# Side-chain swaps in a minibinder against a Selenomonadaceae metal-binding protein

The target was a metal-binding protein from Selenomonadaceae.

Target sequence: MYSVNYQKNFINIEEFKRKYQNQEKFLAYCKECPRYNNTWSCPPLAFDVNEYLDKYTYVYVVCAKITLDERIIHEADTPDKVKDIGWKILCEIKANLEESLRSMEQLVPESISLSSGGCNNCSICTRKDGIPCRLPDKMRYSMDAFGFDLTAITKDLFNIDIQWCKDSLPKYFTLIHGLLTKSNVKAELWNL

Starting binder sequence: NSSEKEKLSEEIIKIMKKLREMAESGEITEKEFIAAAKKILEEYPDFFFDILDILIEYRKRKRQ

In silico complex, binder last:
Amino acid sequence: MYSVNYQKNFINIEEFKRKYQNQEKFLAYCKECPRYNNTWSCPPLAFDVNEYLDKYTYVYVVCAKITLDERIIHEADTPDKVKDIGWKILCEIKANLEESLRSMEQLVPESISLSSGGCNNCSICTRKDGIPCRLPDKMRYSMDAFGFDLTAITKDLFNIDIQWCKDSLPKYFTLIHGLLTKSNVKAELWNL
Amino acid sequence: NSSEKEKLSEEIIKIMKKLREMAESGEITEKEFIAAAKKILEEYPDFFFDILDILIEYRKRKRQ
């Protein structure tokens, strides 16, 4: 069992890029991932990331802090259990947040969400076979695929130190998602 | 004026939660729920994250 706390922040896209984006550095990490060139949401990308981001002005940032029950941490007493239990929890929360943010896209004209990691909508991604994505309306790129420093974002915007899963489940996981927007939804209230 | 904004905030959140319950029961469709949420956000844009929290819970319950 686990509990989820959702923390939120809001930032201008130019400041977000300036503070947290390093495409070259994080592309190097992506090249070591088995999903590189095998998942449509992962690098190499067929477009210029900054050209993509230039369509937008703001980022609504959402952090899911997933606090694990001590019982689950104790139950995961082998490397396989740590991997399997951790993956299931992360995928469940990631999928829920992806779906929720896609719903927010319908509420906010000209917006698009960014996920916390590579697309999991299909068991086997069609990129492996050179076939276009089967679910283009559900596939979303991720913060890290666009070169954003998740550790720095999590620390600066939410005051949370990322904990990595190594020999045992950590006390908590974190997932960073976002919604890119052209209009400042909060600022419109001040004009009324 | 501050008290009036707090009262309004509580009323909007109650409306959103009621809409979620109606969508969960099938009294309204998901499309109708999303359309209503869109109208509320257009009129009350300061509720962006509150509406997101409502949607997170809605999607969680639908996945169960």

All structures and outcomes here were computed, and none was confirmed by experiment.

## Helix 2, the loop and the hydrophobic face of helix 3

The first trial, K38M/F49E, ranked far below the starting design. Binder K38, in helix 2, had rested against target L107, and binder F49, in helix 3, against the target's strand residues K8 and Y60. The variant could not be placed reliably, so its contacts were unknown. Trading an aromatic ring for a carboxylate may have cost important packing, even with a lysine nearby, but the two swaps were not separated.

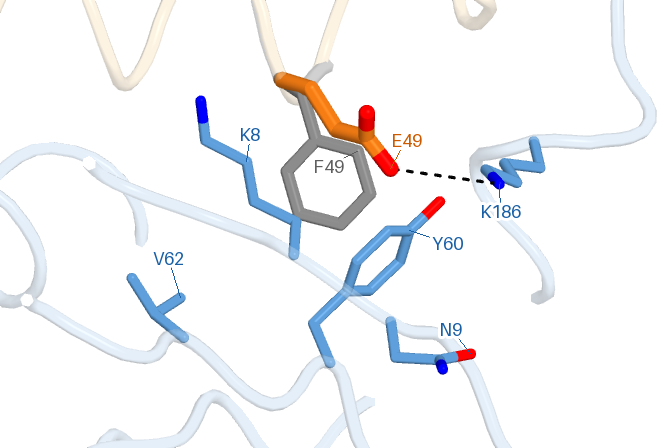
F49E beside target K8, N9, Y60 and V62, with the old side chain in gray, the new one in orange and target residues in blue. The close-ups each come from a single predicted structure, whose polar contacts are dashed; only those that persist from model to model count as bonds in the text.

L41V, made alone on the starting design, was predicted to be very harmful. Both leucine and valine touched target L107, so no lost partner explained the drop. Valine is shorter and, being branched at the beta carbon, less comfortable in a helix; either property could have loosened this part of helix 2.

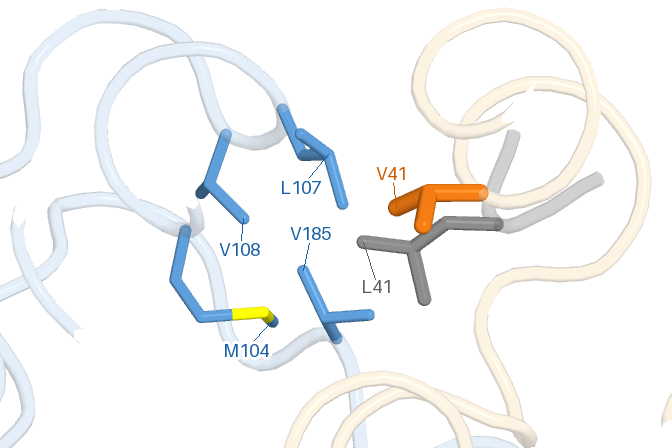
L41V near target M104, L107, V108 and V185.

P45L/F49S underperformed severely in silico. The binder's loop proline had lain against target V185 and L189, and the variant found no dependable binding position. Serine could hardly have covered target K8 and Y60 as phenylalanine had, though losing the proline's restraint on the loop may also have mattered.

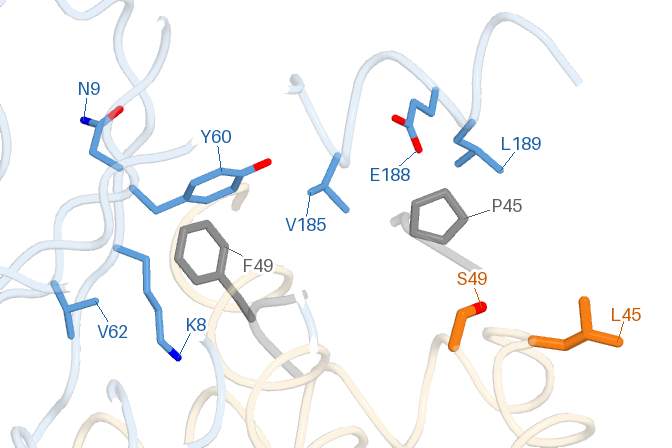
P45L/F49S laid onto the earlier design's pose, with target K8, Y60, V185 and L189.

With I56Y, the modelled interaction became much weaker. The isoleucine had fitted against target Y6 and L97 and made a backbone hydrogen bond to N96. With tyrosine there, the arrangement of the complex was uncertain. Since this was the only swap, a reasonable inference is that the site suited a compact aliphatic group and could not accommodate a long ring with a polar tip.

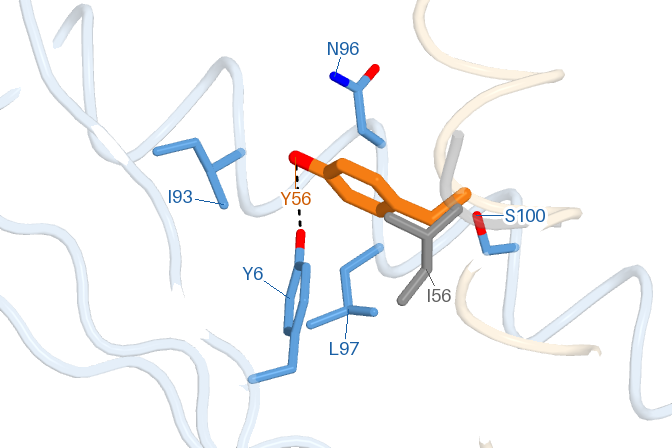
I56Y among target Y6, I93, N96, L97 and S100.

L41F/F48A was far inferior by the score. Binder F48 had occupied a hydrophobic patch formed by target Y60, M104, V108, L179 and V185, whereas alanine touched only W190. The new binder F41 kept target L107 and reached V108 and V185, and binder D46 picked up target K186. The ring at 41 thus covered part of the vacated patch, but apparently could not stand in for the one at 48.

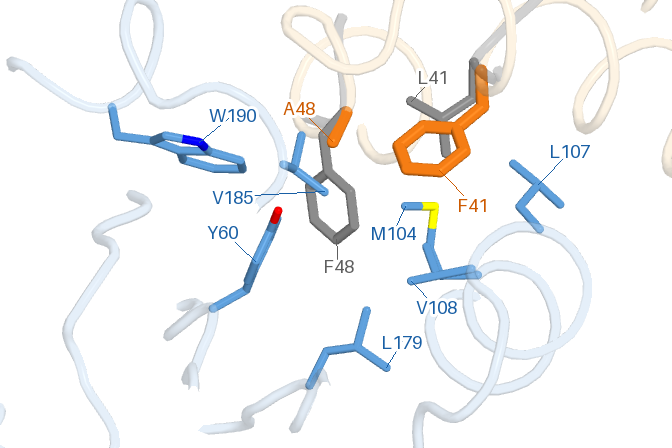
L41F/F48A with target Y60, M104, L107, V108, V185 and W190.

## Charged side chains around the interface

D46L/D53G ranked lower, though the fall was smaller than in the preceding trials. In the binder's loop, position 46 exchanged target L189 for W190. In helix 3, D53 had formed a salt bridge with target K8, and glycine made no lasting contact. Losing that charge pair and putting a flexible residue into a helix were both plausible costs, although the leucine's share was unknown.

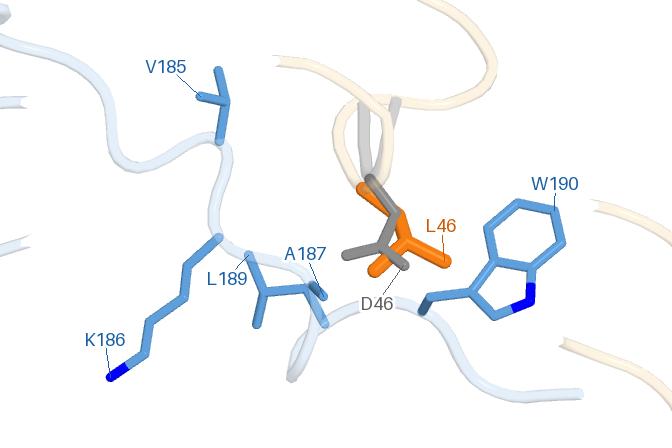
D46L beside target V185, K186, L189 and W190.

K39E/R59K was predicted to be harmless but brought no gain, so the starting sequence remained the working design. Binder position 39 had no steady partner with either charge. At 59, lysine did what arginine had done, lying along target E99 and S100 and hydrogen bonding to S103. The guanidinium group therefore seemed dispensable.

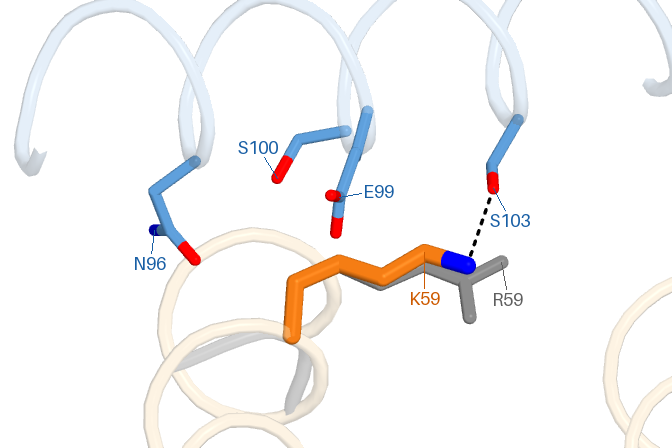
R59K next to target N96, E99, S100 and S103.

## Along the target helix from S100 to L107

A37S/F48Q greatly weakened the modelled interaction. Binder A37 had sat against target L107, and binder F48 in the patch around target Y60 and M104; no trustworthy complex emerged after the swaps. Both put polar groups where nonpolar ones had been, and burying such groups is costly without hydrogen-bond partners. The result agreed with a need for F48, without isolating it.

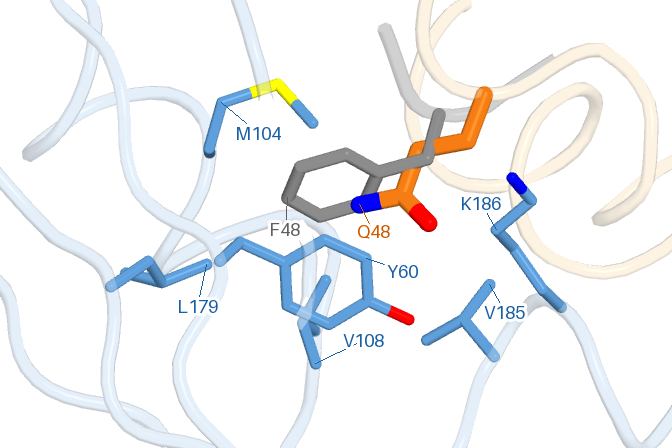
F48Q superimposed on the earlier design's pose, among target Y60, M104, V108, L179 and V185.

I34V/L52V also ranked far lower. Binder I34 had touched target Q106, while binder L52 had nestled among target S100, L101 and M104. The variant's placement was too uncertain to read contacts from. Both swaps kept the hydrophobic character while removing a carbon, which suggested that reach, shape or helix preference mattered at one or both sites.

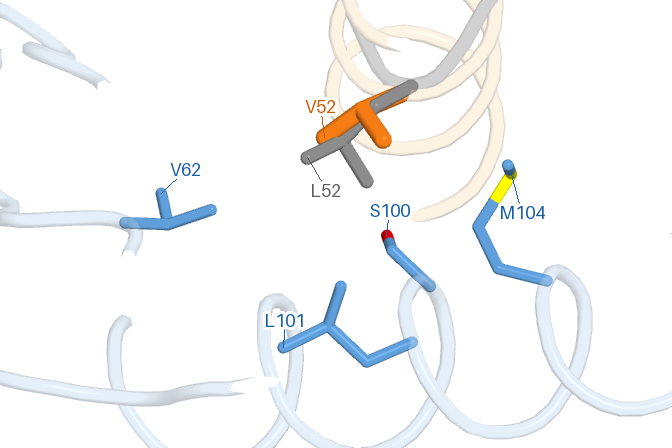
L52V facing target V62, S100, L101 and M104.

I34L outperformed the starting sequence in silico and became the working design. The side chain's contact moved from target Q106 to L107, the residue already met by binder A37, K38 and L41. Leucine and isoleucine are the same size, so the benefit probably came from shape: branching farther from the backbone suits a helix, and here it may have let the side chain reach a more hydrophobic partner.

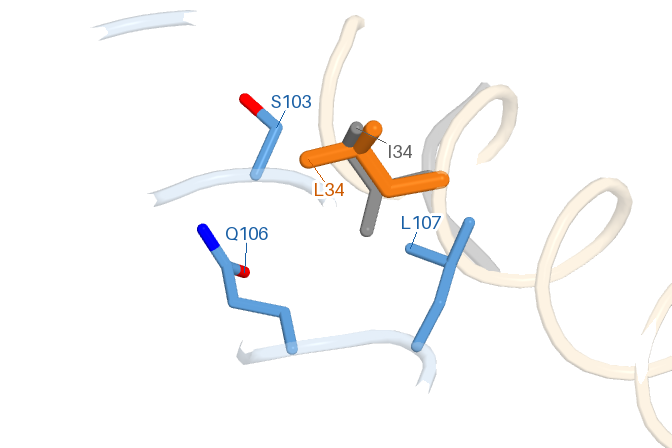
I34L alongside target S103, Q106 and L107.

## The loop and its flanking helices

Added to the L34 design, P45Y/R59Y was predicted to be strongly harmful. Binder Y45 kept the proline's contact with target V185 and added Y60. Binder Y59 retained target E99, S100 and the hydrogen bond to S103, and also leaned on that serine. Nearby, binder R63 moved its packing from target N96 to A95 and hydrogen bonded to the A95 backbone. These contacts did not account for so large a loss; one possibility is that the loop depended on proline for its shape.

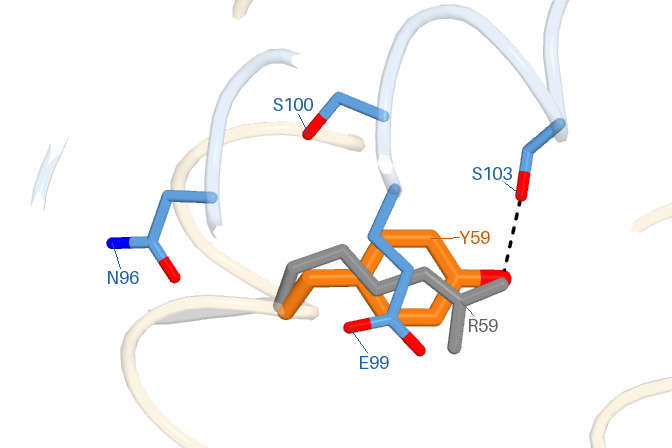
R59Y with target N96, E99, S100 and S103.

K38I/E43D fell far below the working design by the score. Binder K38 had lain against target L107, binder E43 had held no steady contact, and the variant did not settle convincingly on the target. Isoleucine and aspartate both favor helices less than the residues they replaced, so a disturbed helix 2 was a possible cause.

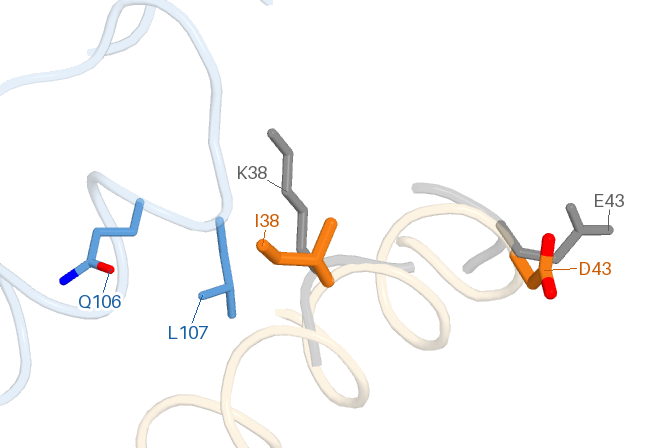
K38I/E43D shown with target Q106 and L107.

S9R/D46Q ranked higher, and both swaps were carried forward. Binder position 9, in helix 1, had no persistent target contact before or after. D46 had none in the working design either, and glutamine only grazed target L189. Meanwhile, binder I51 lost its contact with target M104, and binder L52 its contact with target S100. The contacts left the gain unexplained, though the binder's more positive net charge might have contributed.

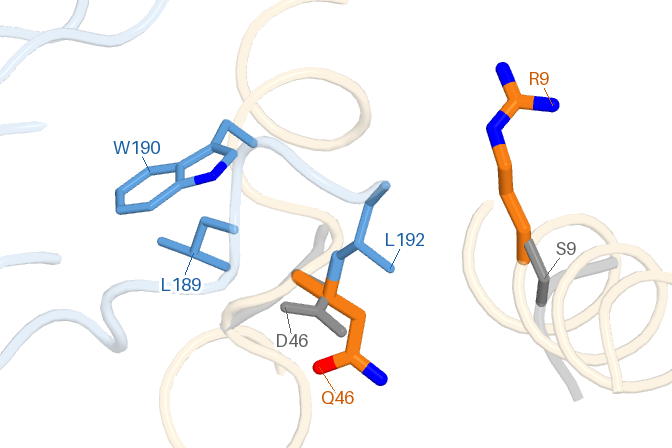
S9R/D46Q shown with target L189, W190 and L192.

## The two ends of helix 3 and the L107 patch

F49W/R59H strengthened the modelled interaction, and the pair joined the working design. Binder F49 had been touching target K8, N9 and Y60; tryptophan kept K8 and Y60 and reached V62 in place of N9. Histidine preserved the arginine's contacts, including the hydrogen bond to target S103. Elsewhere, binder L34, F48 and L52 gained packing against target S103, V185 and S100, respectively. The broader indole ring on the target's strands offered a tempting explanation, but neither swap was tested alone.

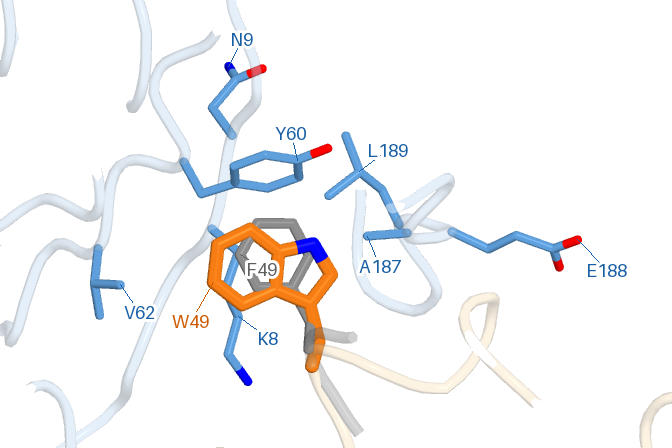
F49W against target K8, N9, Y60 and V62.

E6F/H59Y left the ranking essentially unchanged and was not kept. Binder F6 brushed target W190, where glutamate had made no steady contact. Tyrosine at 59 maintained the histidine's interactions and added packing on target S103. Binder E30 came close to the like charge of target E99, and binder L55 lost its backbone hydrogen bond to target S100. Tyrosine thus looked tolerable at 59, pointing toward P45Y as the trouble in P45Y/R59Y, although the backgrounds differed.

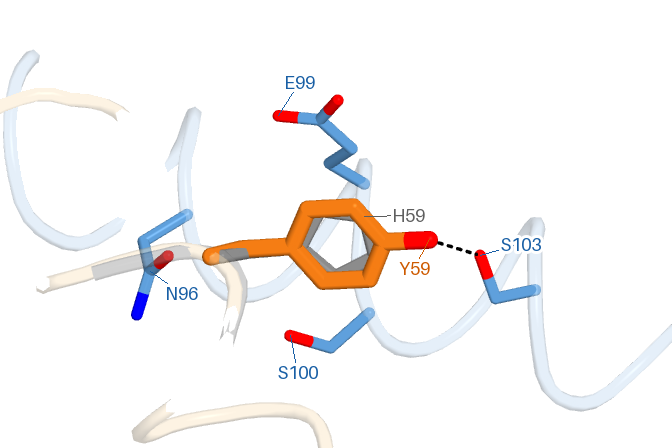
H59Y beside target N96, E99, S100 and S103.

A37L/D50E performed on a par with the working design in silico and was likewise set aside. Leucine at 37 met target L107 just as alanine had, and neither acid at binder position 50 engaged the target consistently. Binder I51 regained target M104, while binder L34 lost target S103. Position 37 apparently had room for a larger nonpolar group, with no evident benefit.

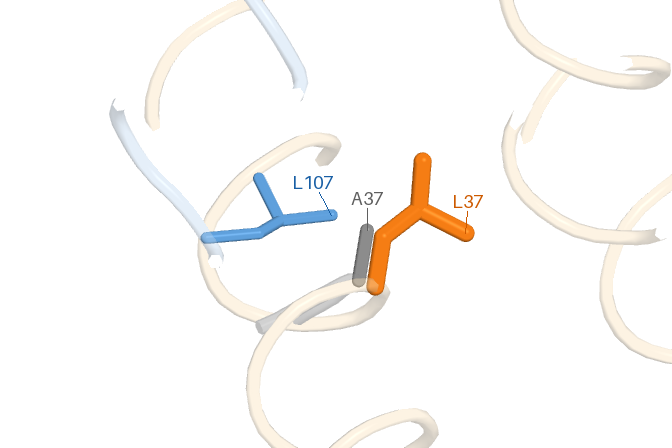
A37L next to target L107.

## The interface as a whole

The best design carried S9R/I34L/D46Q/F49W/R59H. It ranked far above the start, and its interface was predicted with confidence.

Final binder sequence: NSSEKEKLREEIIKIMKKLREMAESGEITEKEFLAAAKKILEEYPQFFWDILDILIEYHKRKRQ

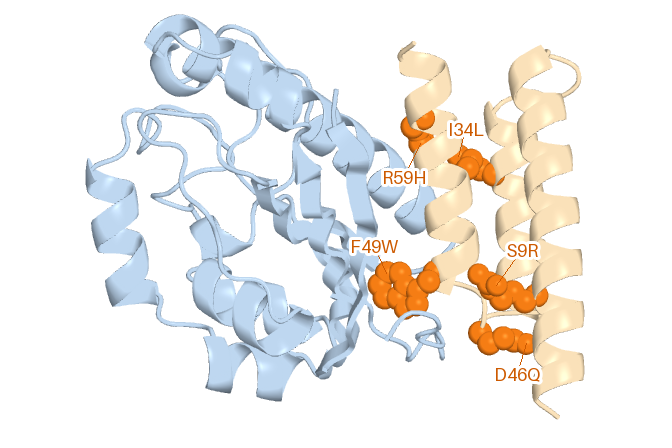
The final complex, with the target in pale blue, the binder in pale orange and side chains that differ from the start as orange spheres.

The predictions favored a closely fitted hydrophobic face on binder helix 3. That meant phenylalanine at 48 in the patch around target Y60 and M104, a large aromatic at 49 over target K8, Y60 and V62, leucines at 52 and 55 against target M104, and a compact aliphatic residue at 56 by target Y6 and L97. On binder helix 2, they favored leucines at 34 and 41, gathered with A37 and K38 around target L107.

Polar contacts bordered this core, with binder D53 paired to target K8 and binder R63 to target E99. Binder position 59 appeared permissive, as arginine, lysine, histidine and tyrosine all hydrogen bonded to target S103.

The clearest things to avoid, by the predictions, were valine at binder position 41 and tyrosine at 56, each tested alone. Paired swaps also argued, less directly, against small or polar residues at 48 and 49, valine at 52, glycine at 53, and replacing K38 or the loop's P45.